The target was acylphosphatase from a Flavobacteriales bacterium.

Target sequence: MKKYPKQLNIRIFGKVQGVWFRKSVKEQALRIGITGIVMNEPDGSVFIVAKGTEAQLDEFISYCSKGPELAEVKNIHIEEEEVKSFDGFQIIRD

Starting nanobody, numbered sequentially along the chain: EVQLVESGGGLVQPGGSLRLSCAASGRPLSRYDMAWFRQAPGQEREFVAGIPRFLNVTLYADSVRGRFTNSRDNSKNTLYLQMNSLRAEDTAVYYCAAHGGSTLYIGVEPEKYDYWGQGTLVTVSS

This is the structural model for those sequences.
Amino acid sequence: MKKYPKQLNIRIFGKVQGVWFRKSVKEQALRIGITGIVMNEPDGSVFIVAKGTEAQLDEFISYCSKGPELAEVKNIHIEEEEVKSFDGFQIIRD
Amino acid sequence: EVQLVESGGGLVQPGGSLRLSCAASGRPLSRYDMAWFRQAPGQEREFVAGIPRFLNVTLYADSVRGRFTNSRDNSKNTLYLQMNSLRAEDTAVYYCAAHGGSTLYIGVEPEKYDYWGQGTLVTVSS
């Protein structure tokens, strides 16, 4: 319905680290037109900040709910946040 | 407080289809992350599919991915589960459940869901 961008903070739990999840997420984000970041968290989750239109976010999160072949997604937490500016889509390492 | 009532269960042959409904009352369904769980005799409750509020995305259990389709109709205040290519292992009581917390949640943990229906029995048998 609305066509302006939203920002979602997404935390994904399961077998999601060490399975190419971050790289796959970045590739899909760039293909769809999502900007933001992805990073591994110490608790074993993958954290994503994703900015895009509602249609872009639906497509993107649909991918993330499956993940790459070796991934196993068990739980997803989503929180809407105020829209920020991002330079493309980046993997963040700590 | 939302009340949830499942319907549409029954006896079906392997390979057949059923459509389950979860009618909500008391509160709008659009205010909740919704999920289907199932419980076979002697088993723990198992996540089947979940759909967060505000998004058109479903997380499916691997055992049903590609065979089941979860959908929400807010105008009818009803959640649907279309079950195709049914198998004997799909036999269970199916429950719908709702999560109303401030952070959206879809996932396998039954304790995250605050409201539950009474269930509808699906039997897949030749």
């Amino acid at each position: 319905m609305k066509k302006y961008p939203k920002q979602l903070n997404i935390r994904i739990f399961g077998k999601v680290q060490g399975v190419w999840f971050r790289k796959s997420v970045k590739e899909q984000a760039l293909r769809i037109g999502i900007t933001g970041i992805v990073m591994n968290e110490p608790d074993g989750s993958v954290f994503i900040v994703a900015k895009g239109t509602e249609a872009q976010l639906d497509e993107f999160i649909s991918y993330c709910s499956k993940g790459p072949e070796l991934a196993e997604v068990k739980n997803i937490h989503i929180e809407e946040e105020e829209v920020k500016s991002f330079d493309g889509f980046q993997i963040i390492r700590d | 407080e939302v009340q949830l009532v499942e319907s549409g269960g029954g006896l079906v042959q392997p390979g057949g289809s059923l459509r389950l409904s979860c009618a909500a009352s008391g509160r709008p369904l659009s205010r909740y992350d919704m999920a289907w769980f199932r419980q076979a005799p002697g088993q723990e409750r198992e996540f089947v599919a979940g759909i967060p509020r505000f998004l058109n995305v479903t997380l499916y259990a691997d055992s049903v991915r590609g065979r089941f389709t979860n959908s929400r109709d807010n105008s009818k205040n009803t959640l649907y589960l279309q079950m195709n290519s049914l198998r004997a292992e799909d036999t269970a009581v199916y429950y719908c459940a709702a999560h109303g917390g401030s952070t959206l949640y879809i996932g396998v943990e039954p304790e995250k869901y605050d409201y539950w229906g009474q269930g509808t029995l699906v039997t897949v048998s030749s």

All structures and outcomes described here were predicted by computation, and none was measured.

The first mutant carried S102→R in CDR3, where the serine had made no consistent contact with the target. Once this replacement was in the sequence, predicted affinity was higher. The arginine formed a salt bridge with target E79, and the neighbouring binder residue T103 settled against target H77. A long, positive side chain could evidently reach a carboxylate that serine could not. This mutant became the working design.

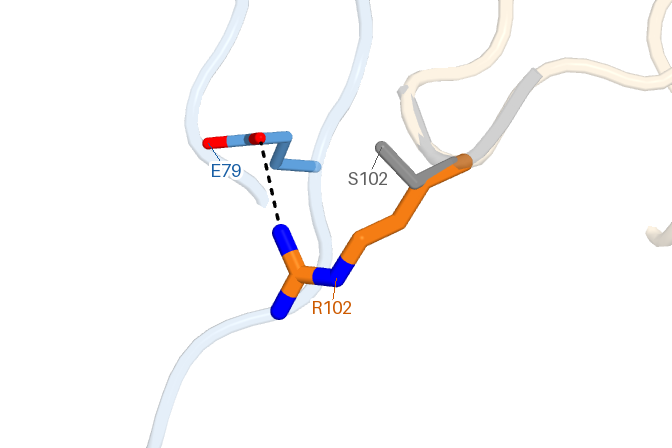
S102→R is shown near target E79, with the old side chain in gray, the new one in orange and target residues in blue. Here and below, any dashes link polar atoms that lie close in one sampled model; some don't hold up in repeat predictions, and the text doesn't count them.

Y105→T replaced a CDR3 tyrosine that hydrogen-bonded to target N75 and lay against both N75 and H77. As far as predicted binding went, it was severely detrimental. Threonine retained only the H77 contact, and in CDR2 the backbone hydrogen bond from N56 to target D58 disappeared. The short side chain probably could not span both target residues as the ring had.

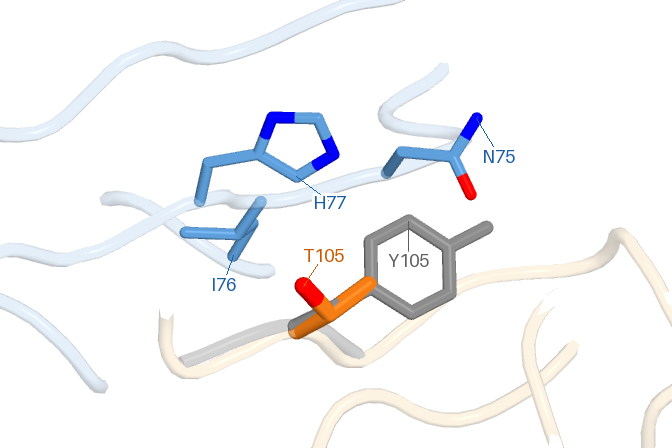
Y105→T is shown with target N75, I76 and H77.

The next mutant combined T103→S, at the residue resting on target H77, with Y105→S, at the tyrosine spanning N75 and H77. Introducing the pair gave a large decline in predicted binding. S103 gained a hydrogen bond to target E79, but S105 only grazed I76 and H77. The binder also lost the N56 hydrogen bond and the packing of I106 on target I76. Removal of the tyrosine was the likelier cause, although the two effects were not separated.

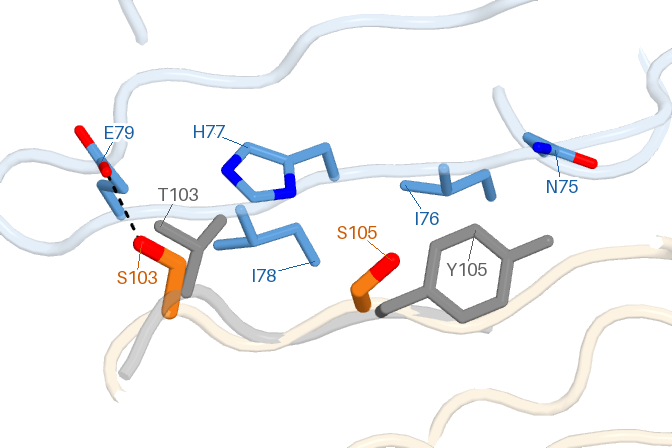
T103→S and Y105→S are shown along target residues N75 to E79.

T103→I changed the threonine beside target H77 on its own. With isoleucine in place, computed affinity rose. The side chain now lay against target E79 instead. Isoleucine keeps the β-branching that suits an extended backbone, and its extra nonpolar surface may have covered the aliphatic part of the glutamate. The replacement was carried into the working design.

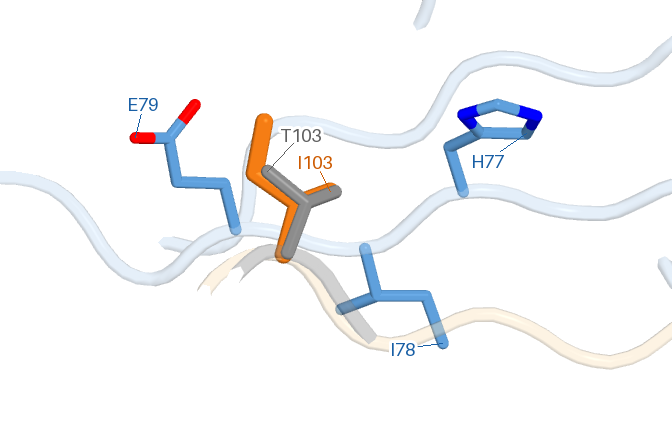
T103→I is shown with target H77, I78 and E79.

L104→Q altered a CDR3 residue that paired, backbone to backbone, with target I78 and also rested its side chain there. For modelled binding, the replacement was detrimental. Glutamine preserved both interactions, and framework residue R65 gained contact with target K66. The contacts therefore did not explain the loss, though a polar amide was plausibly a poorer neighbour for isoleucine than leucine had been.

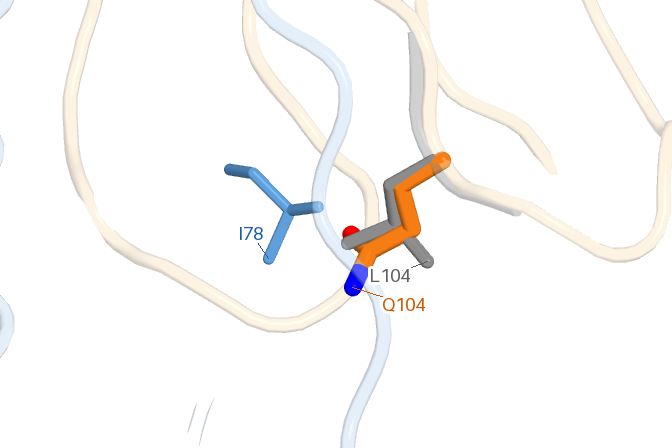
L104→Q is shown beside target I78.

Y105→I returned to the tyrosine that engaged target N75 and H77. Its introduction brought a steep fall in predicted binding. Isoleucine touched only H77, and although binder E109 came against N75, the N56 hydrogen bond and the contact of I103 with target E79 were lost. Hydrophobic character alone seemed no substitute for the reach and hydroxyl of tyrosine.

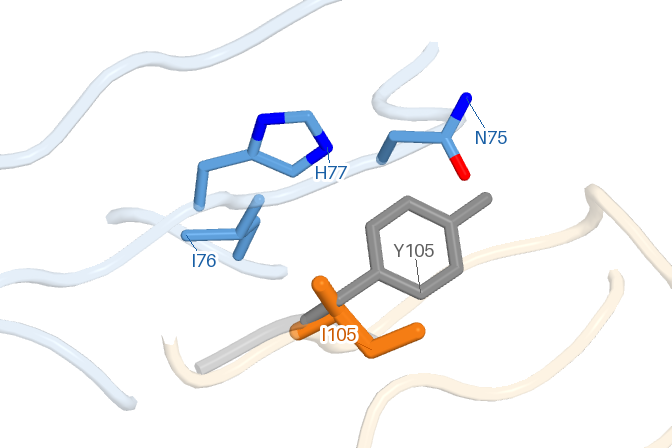
Y105→I is shown with target N75, I76 and H77.

Another mutant paired I103→Q, where isoleucine lay on target E79, with Y105→M, again at the tyrosine on N75 and H77. Once both were present, expected affinity was much lower. Q103 hydrogen-bonded to H77 and M105 rested against it, but neither engaged N75. The R102 salt bridge, the N56 hydrogen bond and the packing of I106 all disappeared. The result resembled the other losses of Y105, although the glutamine may have contributed.

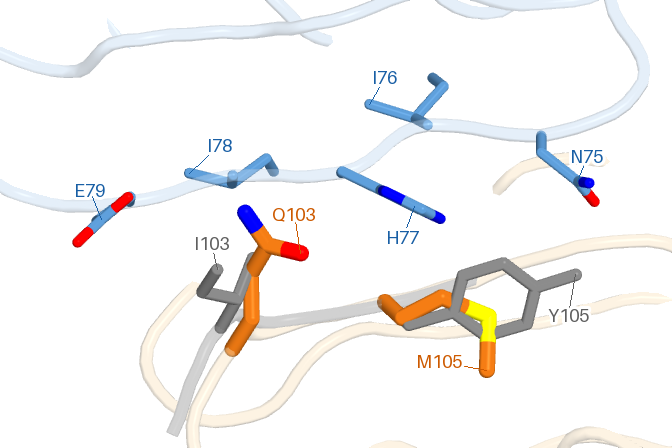
I103→Q and Y105→M are shown along target residues N75 to E79.

R102→L and I103→L together changed the two residues that met target E79, one through a salt bridge and the other through packing. In terms of predicted binding, the combination was strongly detrimental. L103 still lay on E79 and binder R65 touched target K66, but L102 found no lasting partner. Losing the charge pair was the simplest explanation, though a cost from the altered branching at 103 could not be excluded.

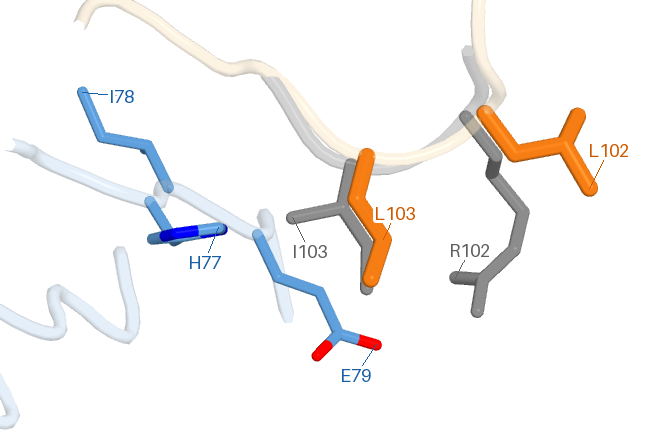
R102→L and I103→L are shown with target H77, I78 and E79.

L104→T placed a smaller residue where leucine had met target I78 through both backbone and side chain. Introducing it produced a decline in computed binding. As with glutamine, both interactions survived and binder R65 reached target K66. Threonine presumably offered I78 too little nonpolar surface.

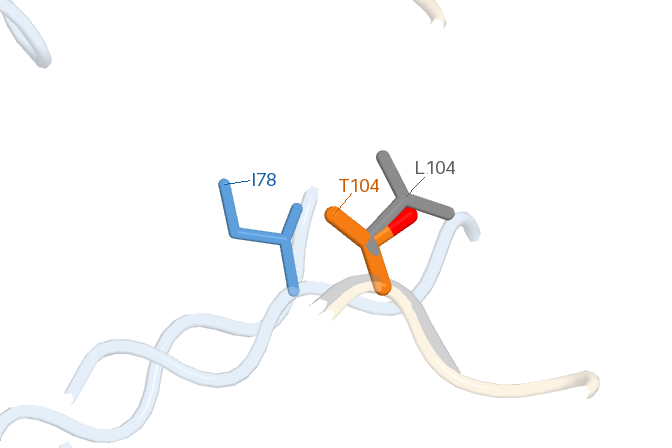
L104→T is shown beside target I78.

I106→L exchanged isomers at a CDR3 position that packed against target I76 and hydrogen-bonded to its backbone. With leucine in the sequence, predicted affinity was far lower. The local interactions remained, but binder V108 lost its backbone pairing with target K74, while in CDR2, V57 lost contact with target D58 and L59 with target S65. Moving the branch point may have changed how the loop sat on the target strand, displacing contacts well beyond it.

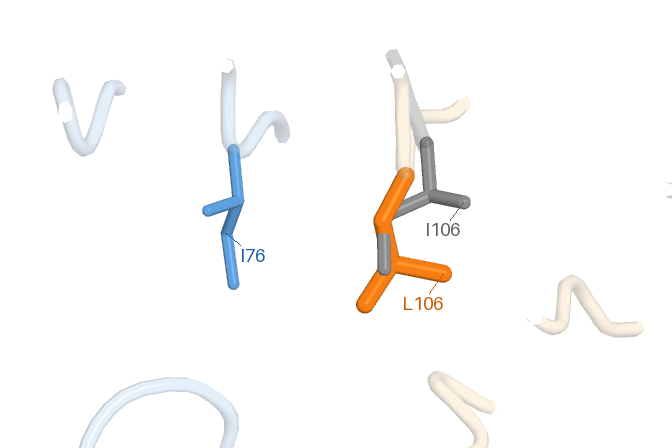
I106→L is shown beside target I76.

L104→M again replaced the leucine lying on target I78. As far as modelled binding was concerned, it was essentially neutral. Methionine kept the backbone hydrogen bond and the packing, consistent with a preference for a sizeable, largely nonpolar side chain here. The working design retained leucine.

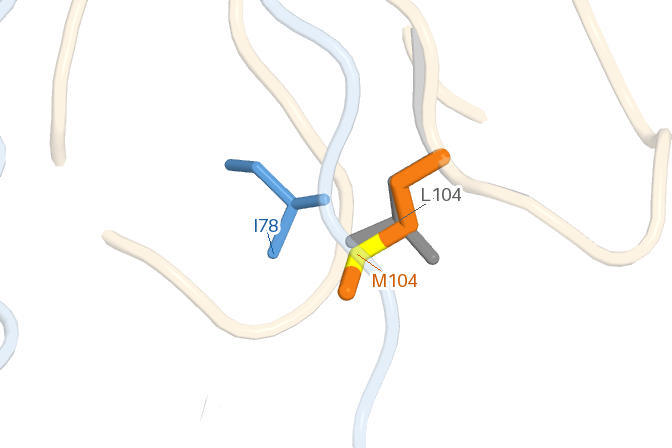
L104→M is shown beside target I78.

R102→N and I103→N replaced the arginine and isoleucine that shared target E79. Introducing the two asparagines lowered predicted binding. N103 stayed against E79, whereas N102 made no persistent contact. A short, neutral amide could not reproduce the salt bridge, which probably accounted for at least part of the decline.

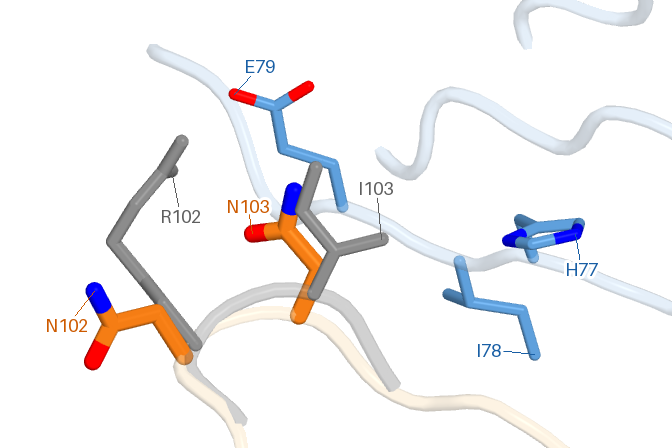
R102→N and I103→N are shown with target H77, I78 and E79.

The following mutant joined F54→I, at a CDR2 residue with no regular target contact, to L104→Y, at the leucine on target I78. Once these were in the sequence, predicted affinity was higher. I54 packed against target L8. Y104 kept both interactions with I78 and extended to target E80, lying against it and forming a hydrogen bond. Binder L55 also gained contact with target L57 and D58, and I103 with target H77. Either the new hydrophobic contact or the longer reach of tyrosine could have been responsible, since neither replacement was tested alone. Both entered the working design.

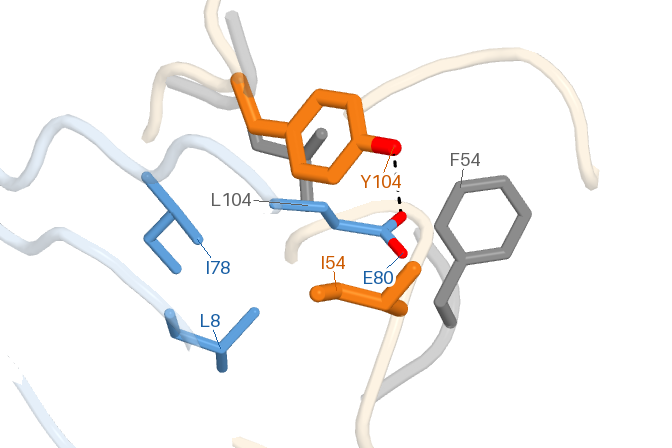
F54→I and L104→Y are shown with target L8, I78 and E80.

L55→H changed the CDR2 leucine that now sat on L57, D58 and I61 of the target helix. For predicted binding, it was highly detrimental. Histidine kept those neighbours and added a hydrogen bond to D58, yet binder P52 lost contact with target I78, I54 left target L8, and the N56 hydrogen bond broke. A polar ring apparently fitted this partly hydrophobic site poorly enough to unsettle the rest of CDR2.

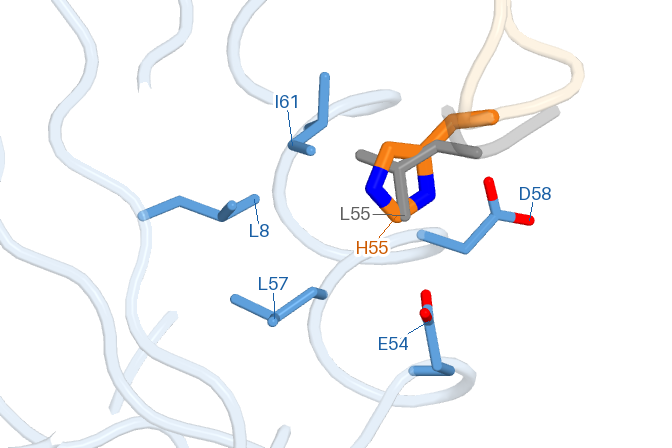
L55→H is shown with target L8, E54, L57, D58 and I61.

G107→E added a side chain where a CDR3 glycine had only brushed target K74 and N75. Its introduction led to a large drop in computed binding. The glutamate hydrogen-bonded to target N75 and H77, but Y104 lost both interactions with target E80, and P52 came away from target I78. Accommodating the side chain, or giving up the backbone freedom of glycine, may have shifted the loop.

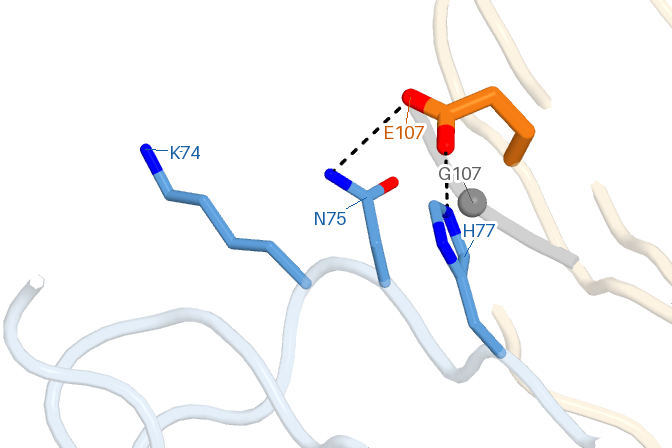
G107→E is shown with target K74, N75 and H77.

L55→R put a positive charge in place of the leucine on target L57, D58 and I61. With arginine there, expected affinity was much lower. It formed salt bridges with target E54 and D58 and still touched I61, but no longer packed on L57. The P52 contact, the N56 hydrogen bond and the contact of binder L59 with target V73 were lost as well. Charge complementarity seemingly could not repay the loss of a compact hydrophobic fit.

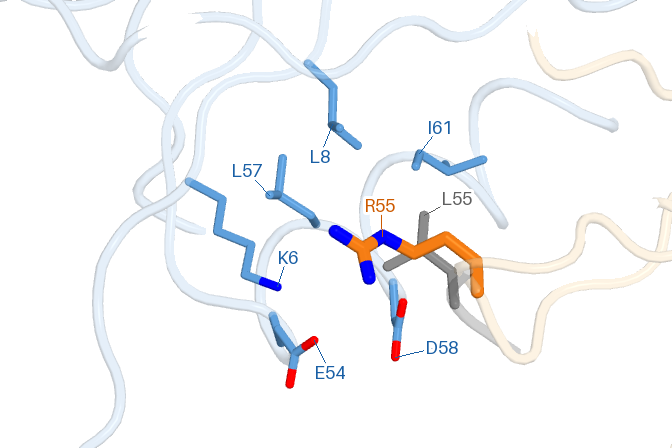
L55→R is shown with target residues including E54, L57, D58 and I61.

L55→D, at the same helix-facing leucine, was combined with Y104→R, at the tyrosine on target I78 and E80. As far as predicted binding went, the pair was severely detrimental. The complex could not be modelled with confidence, so no new contacts could be assigned. Repulsion between the aspartate and target E54 and D58 was plausible, but the loss of the tyrosine might also have mattered.

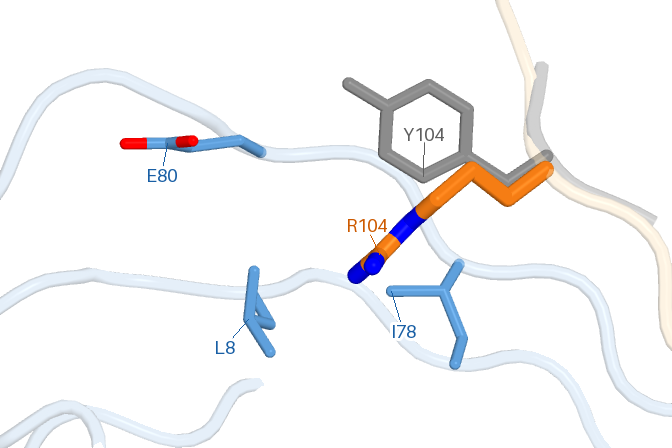
Y104→R, one replacement of the pair, is shown with target L8, I78 and E80.

V57→S altered a CDR2 valine resting on target D58, I61 and S62. Introducing it gave no appreciable shift in predicted binding. Serine stayed against I61 and S62 and hydrogen-bonded to D58 through both side chain and backbone. Binder T58 gained a backbone hydrogen bond to target S65 and I54 touched target E80, while L55 lost contact with target L57. The polar gains appeared to balance the reduced hydrophobic packing, and valine was retained.

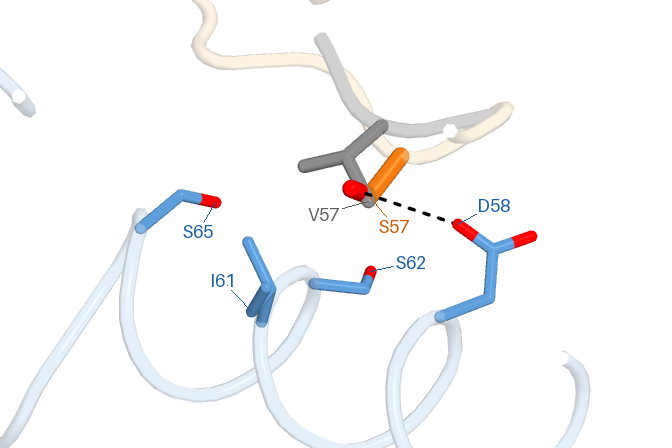
V57→S is shown with target D58, I61, S62 and S65.

The best design overall thus carried F54→I, S102→R, T103→I and L104→Y. It was predicted to bind far better than the starting nanobody, with a confidently modelled interface.

Final sequence: EVQLVESGGGLVQPGGSLRLSCAASGRPLSRYDMAWFRQAPGQEREFVAGIPRILNVTLYADSVRGRFTNSRDNSKNTLYLQMNSLRAEDTAVYYCAAHGGRIYYIGVEPEKYDYWGQGTLVTVSS

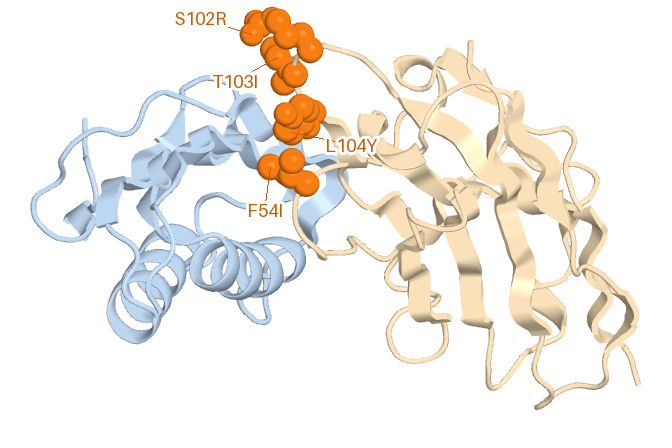
The final complex is shown with the target in pale blue, the binder in pale orange and the side chains that differ from the start as orange spheres.

Taken together, the predictions favored a CDR3 that paired with the target strand, through the backbones of binder residues 104, 106 and 108 against target I78, I76 and K74. Along this stretch they favored arginine at 102 for target E79, isoleucine at 103, and a large nonpolar or aromatic side chain at 104, where tyrosine also reached target E80. Tyrosine at 105, spanning target N75 and H77, isoleucine at 106 and glycine at 107 were best left intact. In CDR2, the preferred arrangement had isoleucine at 54 against target L8, leucine at 55 on the helix, and the backbone of N56 bonded to target D58, while position 57 accepted valine or serine. The predictions argued against removing the charge at 102, placing glutamine or threonine at 104, or putting polar or charged residues at 55. At positions 55 and 107 in particular, new hydrogen bonds or salt bridges did not compensate for disturbing the contacts around them.